Side-chain substitutions in a minibinder against a GntR-type domain

A protein surface that mixes exposed charges, loop backbone and small nonpolar patches poses a chemical problem: a binder must cover the nonpolar atoms while finding partners for the polar groups it takes away from water. The site considered here, a loop and its flanking helices on an HTH gntR-type domain-containing protein from Catellatospora, was such a surface.

Target sequence: MPISPPYAANIIADIRRQIAAGELKSGDQLPSLPALREHYGCSLGSVRNALDRLKASGELTSHQGIGYFVP

Starting minibinder, 88 residues: MSEEELERRVRRARLSPRAAEEFVEEARRRAREAGFSEDEVGTLAGTVRWAAAFGSFSERLIARLKRNPELYRLYLEILRRIVRRGEQ

Co-folded model of the target and the binder:
Amino acid sequence: MPISPPYAANIIADIRRQIAAGELKSGDQLPSLPALREHYGCSLGSVRNALDRLKASGELTSHQGIGYFVP
Amino acid sequence: MSEEELERRVRRARLSPRAAEEFVEEARRRAREAGFSEDEVGTLAGTVRWAAAFGSFSERLIARLKRNPELYRLYLEILRRIVRRGEQ
């Protein structure tokens, strides 16, 4: 039985896969944090943690009051 | 049915993550079978994922699809299938 990975790590892996597959392209905005929370079944804090970690690695940018984007 | 009503009905489908992934993979398969480039396949798949998995519709993503009317027509057909799945 697989132990569920931390939600943030799962979200990070999923977003990286979408970028690599060309589903998310340079300049694209990610879905809202509430939409991501609903999809992944986790807290807003977990979603924010995942997106902030992708920001720290340079894989996303953010625009205050708007959302997260693929550079 | 207007595109706005279609979008509302897709949001109401509330697909499971597995069902949403099935529609994303169908989008890839049908786009590849129709001869679209990998860039176009990715664009369609991503836009379908927004709709099927996140219940979200981006004007920018949809405008990108509309540059290719055949690709946009395929997108709309997949949305209609999502609605039918959710209403069963």

All structures and effects on binding were computed, not measured. Each mutant was made from the template, meaning the best design so far, and compared with it.

The first mutant, R60N/L61M, altered binder helix 4. R60 had lain against target G27 and hydrogen-bonded to its backbone, while L61 only grazed target D28. The mutant was predicted to bind much more tightly and became the template. N60 hydrogen-bonded to target D28, M61 rested against that same aspartate, and binder T43 gained a hydrogen bond to target K25. Closer engagement of the loop probably helped, though neither substitution could be credited alone.

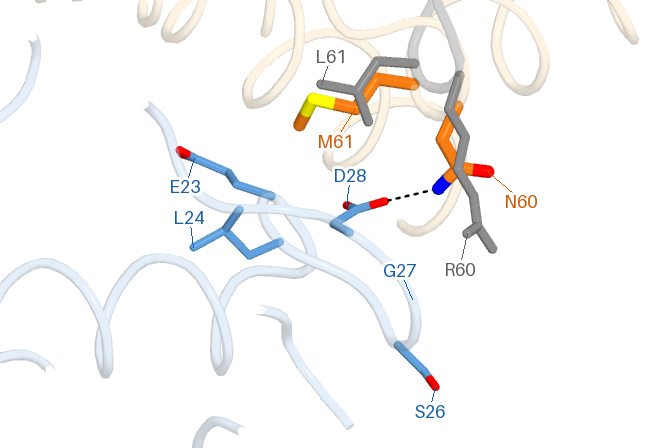
R60N/L61M near target S26, G27 and D28, with old side chains gray, new ones orange and target residues blue. Dashes in these pictures mark polar contacts in a single prediction; the discussion ignores those that don't recur across predictions.

A53T enlarged a helix 3 alanine that lightly touched target H39. It ranked lower. The threonine packed against the histidine, but binder P17 lost its own contact there, suggesting that a branched side chain disturbed the fit around the ring.

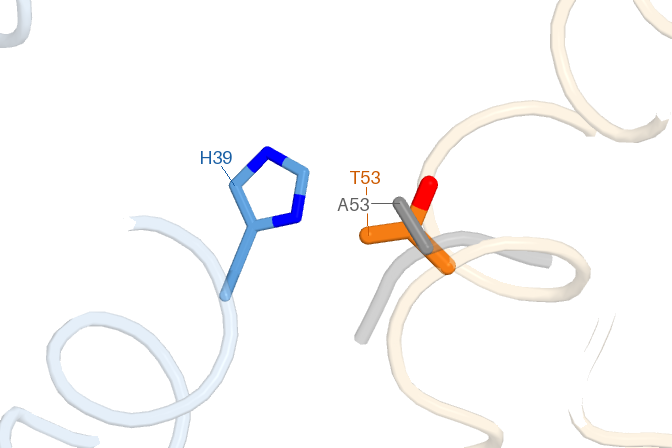
A53T beside target H39.

In helix 3, R49 lay against target Q18 and formed a salt bridge with target E23. The substitution R49H was predicted to weaken binding greatly. Histidine kept the contact with Q18 and hydrogen-bonded to it, but the salt bridge disappeared. A short, mostly neutral ring was probably a poor replacement for a long, positive side chain.

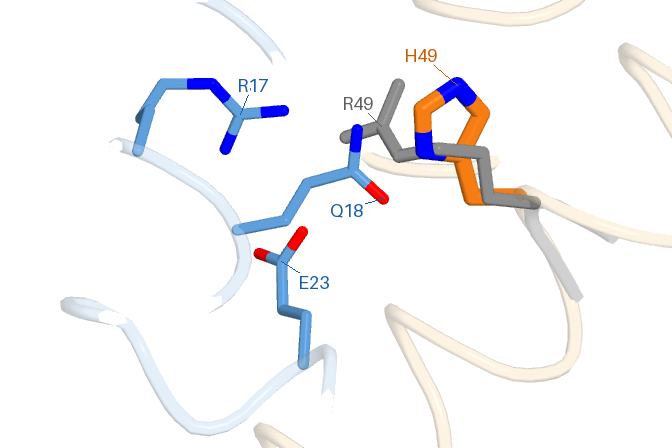
R49H with target R17, Q18 and E23.

R49Y put tyrosine in place of the same arginine, the partner of target Q18 and E23. This mutant ranked far lower. It could not be placed reliably on the target, so its contacts were unknown, but the result again fitted a need for positive charge.

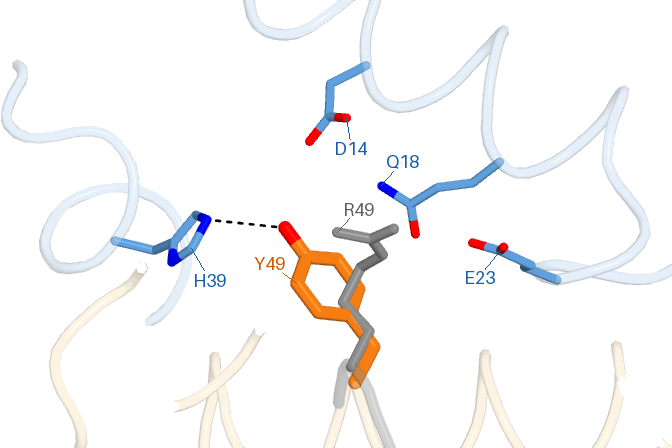
R49Y with target D14, Q18, E23 and H39.

G46R added a long side chain to helix 3, where glycine had just brushed target E23. Predicted binding was much weaker, and no dependable arrangement of the complex emerged. The helix may have passed too close to the target to leave room for arginine.

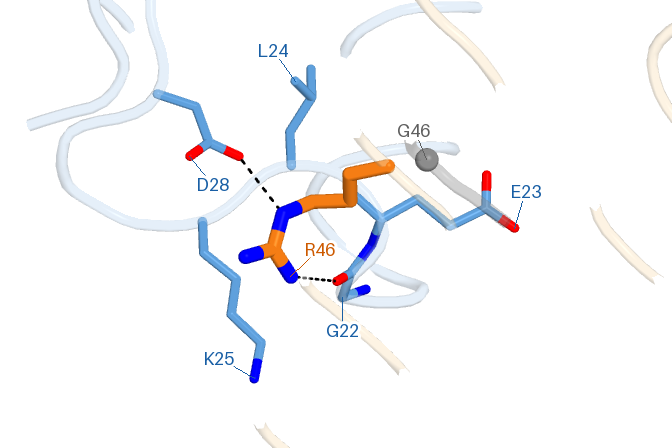
G46R near target E23, L24, K25 and D28.

T43M/W50M changed two helix 3 residues: T43, hydrogen-bonded to target K25, and W50, spread across target Q29, L30 and P31. The pair ranked far below the template. M43 touched K25 without the hydrogen bond, and M50 met target L24 and P31. The binder shifted, and its R14 lost a salt bridge to target E38. Flexible methionine may have braced the loop less well than a broad indole, although either substitution could have been responsible.

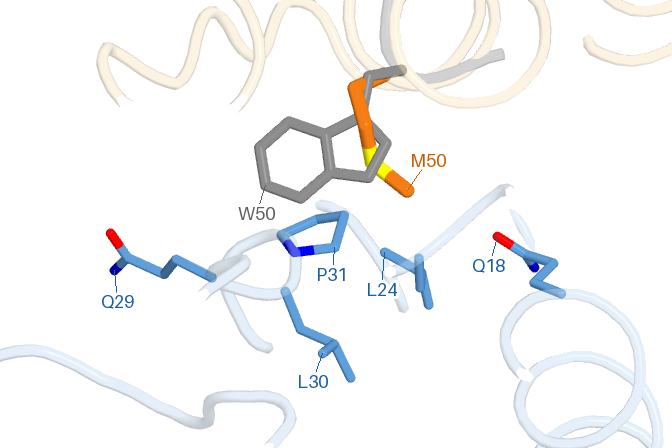
W50M among target Q18, L24, Q29, L30 and P31.

D39Y replaced a helix 3 aspartate that formed a salt bridge with target K25. The mutant was predicted to bind much more weakly. The binder moved, the tyrosine met target G41, and binder T43 also let go of target K25. The charge pair had plausibly helped hold the helix in position.

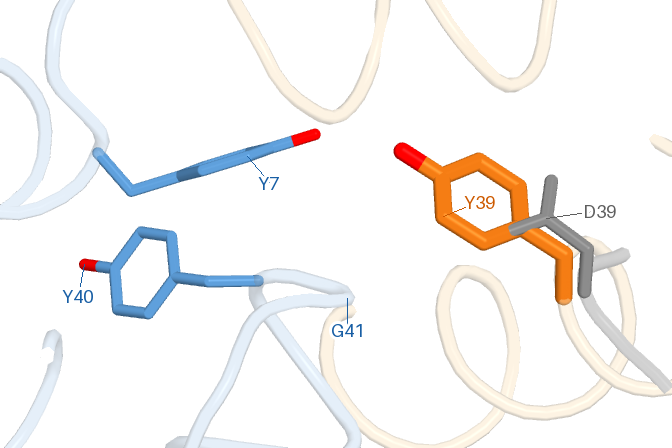
D39Y near target Y7, Y40 and G41, with the old binder laid onto the new pose.

R64 in helix 4 ran alongside target K25 and paired with the charge of target D28. With R64M, the design ranked far lower, and its position on the target was uncertain. Methionine offered a long side chain without a charge, so the lack of a salt bridge was a likely cost.

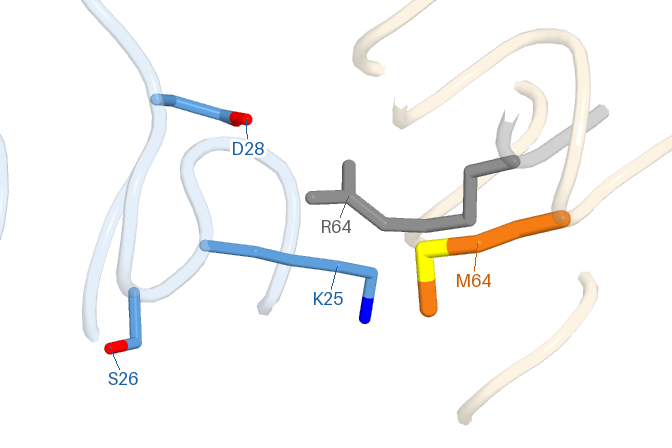
R64M with target K25, S26 and D28.

R49M/F54G exchanged both the arginine that met target Q18 and E23 and the helix 3 phenylalanine nestled among target P31, A35, L36 and H39. Much weaker binding was predicted, with no trustworthy geometry. Losing the charge, losing the ring or loosening the helix with glycine could each have contributed.

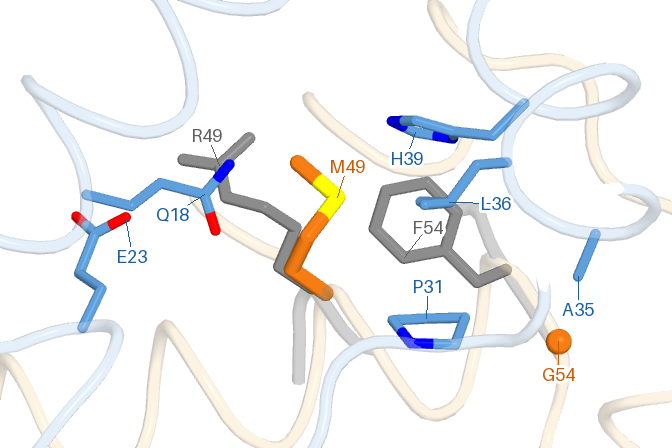
R49M/F54G with target Q18, E23, P31, A35, L36 and H39.

In D39Q/W50V, the substitutions fell on the aspartate paired with target K25 and the tryptophan covering target Q29, L30 and P31. The mutant ranked far lower and had no well-defined placement. Glutamine lacked the charge and valine offered far less surface, but their effects could not be separated.

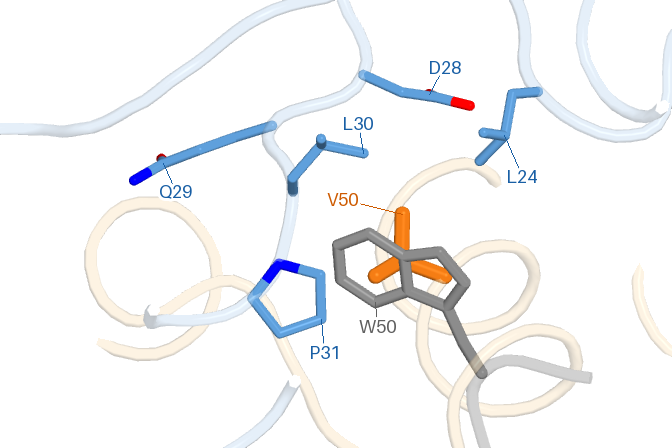
W50V near target L24, Q29, L30 and P31.

V24R/A45W enlarged two residues near target E23: V24 in helix 2 scarcely reached it, whereas A45 in helix 3 sat against it. Modelled binding weakened sharply. The complex was too uncertain to interpret, though crowding was one possibility.

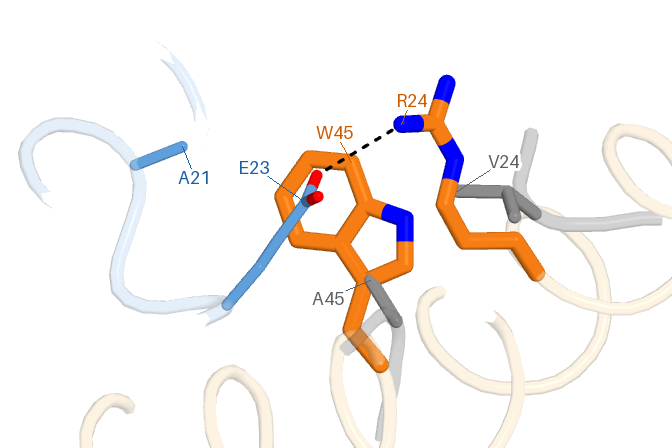
V24R/A45W beside target A21 and E23.

A45W alone then changed the alanine against target E23 while leaving binder V24 intact. It too ranked far lower, without a reliable placement. Tryptophan was therefore sufficient for a large drop, probably because this spot could not accommodate its bulk.

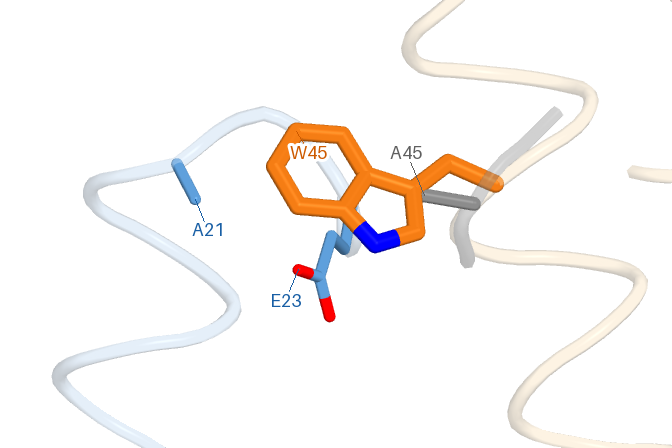
A45W beside target A21 and E23.

P17R/A53S involved two neighbors of target H39: P17 in helix 2, which leaned on it, and A53, which skimmed it. This mutant was predicted to bind more weakly. The new arginine lay against H39 and hydrogen-bonded to its backbone, while serine remained in marginal contact. However, binder R28 and R49 now sat near the target's R17, and binder F54 lost target A35. Charge repulsion and poorer packing may have outweighed the added bond.

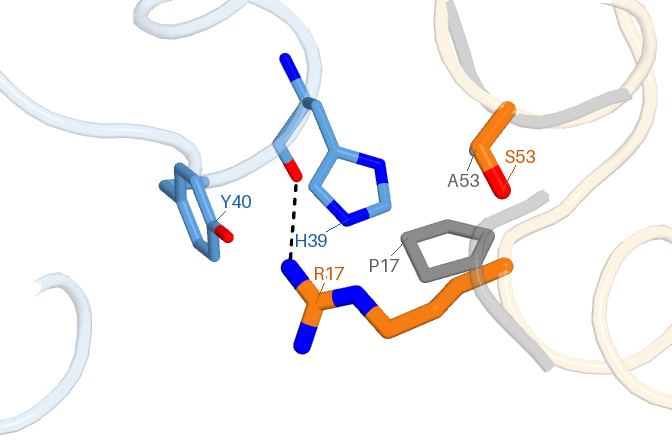
P17R/A53S with target H39 and Y40.

D39S/R64K replaced the binder's salt-bridge partners for target K25 and D28, respectively. The result ranked far lower. S39 made a backbone hydrogen bond with K25, while K64 preserved the bridge to D28 and hydrogen-bonded to the backbone of target S26. Loss of the negative charge would fit every mutant at binder position 39, although R64K was not tested separately.

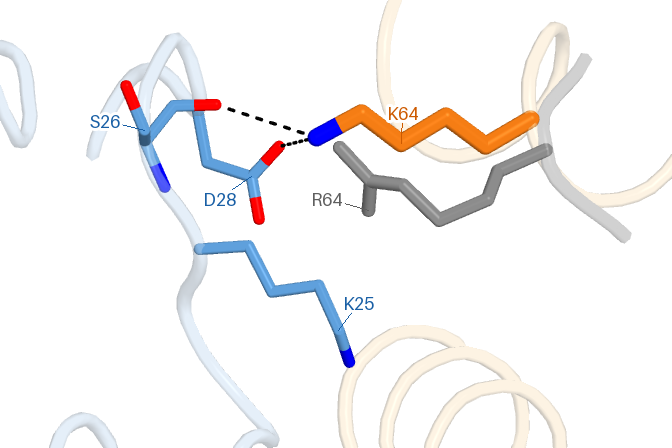
R64K with target K25, S26 and D28.

G42V gave a side chain to a helix 3 glycine in faint contact with target A21, G22, E23 and K25. The mutant ranked higher and was carried forward as the template. Valine settled against target G22 and E23. Binder W50 gained target Q18 and L24 while losing Q29, and binder T43 and A45 lost their contacts with target K25 and E23. Filling spare space probably helped, and replacing glycine may also have steadied the helix.

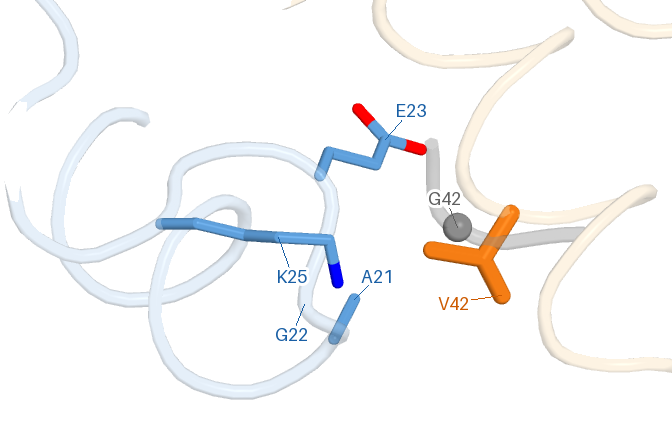
G42V facing target A21, G22, E23 and K25.

F54Y added a hydroxyl to the ring that, in this template, touched target P31, L36 and H39. Binding was predicted to be far weaker. Tyrosine retained those contacts and even hydrogen-bonded to target Q18, while binder W50 lost Q18 and binder N60 lost a hydrogen bond to the backbone of target G27. The contacts did not clearly explain so large a drop, though partly burying a hydroxyl may have been costly.

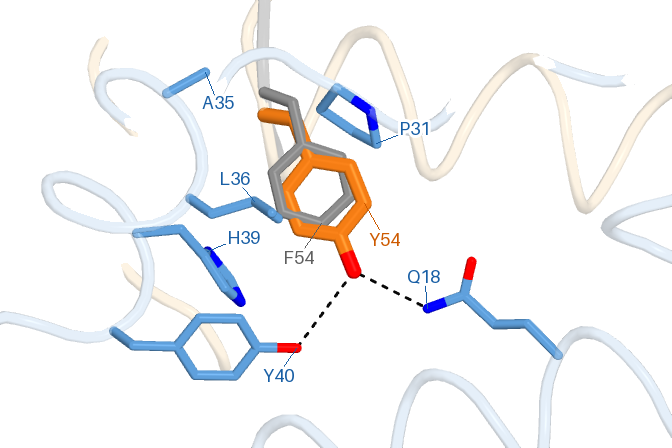
F54Y among target Q18, P31, L36 and H39.

V42K exchanged the valine resting on target G22 and E23 for lysine. This mutant was predicted to bind more tightly and took over as the template. Lysine lay against target A21 and G22 without forming a salt bridge. Binder A45, W50 and F54 regained contact with target E23, L30 and A35, respectively. Like valine, lysine supplied carbon atoms for packing, and its unbranched, helix-friendly shape may have let its neighbors seat better.

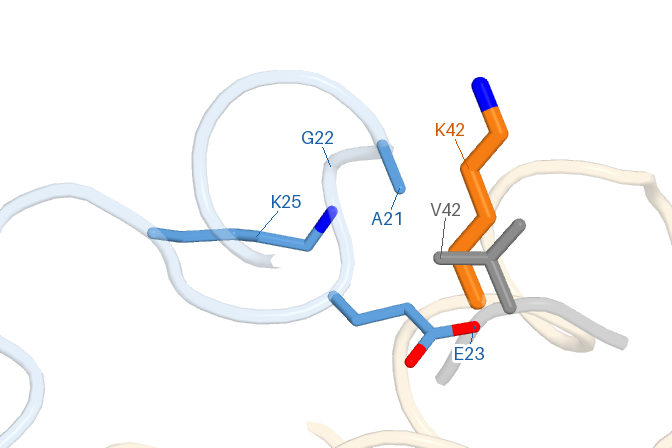
V42K facing target A21, G22, E23 and K25.

That mutant was the best design overall. It differed from the start by G42K/R60N/L61M, ranked far higher than it, and had a confidently predicted interface.

Final sequence: MSEEELERRVRRARLSPRAAEEFVEEARRRAREAGFSEDEVKTLAGTVRWAAAFGSFSENMIARLKRNPELYRLYLEILRRIVRRGEQ

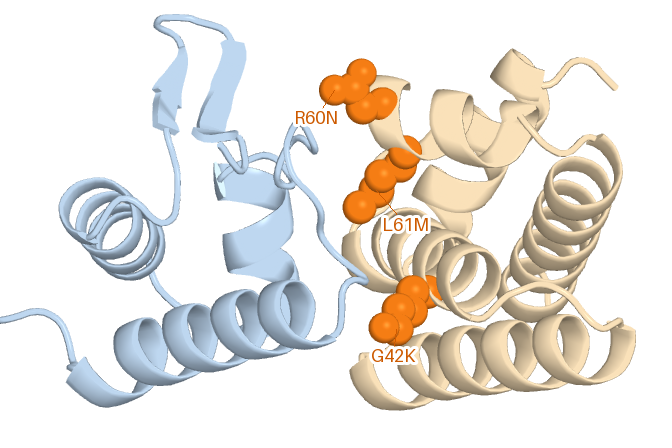
The final complex, with the target pale blue, the binder pale orange and side chains that differ from the start as orange spheres.

For this target, the predictions favored an aromatic center on binder helix 3: tryptophan at 50 against target Q18, L24, L30 and P31, and phenylalanine at 54 against target P31, A35, L36 and H39. Around it they favored complementary charges, with binder D39, R49 and R64 facing target K25, E23 and D28, respectively. They also preferred a side chain able to pack at binder position 42, lysine more than valine, and the binder pair N60/M61 against target G27 and D28.

The changes to avoid, by the same predictions, were bulk at binder positions 45 and 46, threonine at 53, a hydroxyl on the ring at 54, and removal of those complementary charges. Smaller residues at 50 or 54 also fared poorly, though only double mutants tested them. An added hydrogen bond was no assurance of a higher rank when a salt bridge or nearby packing was lost with it.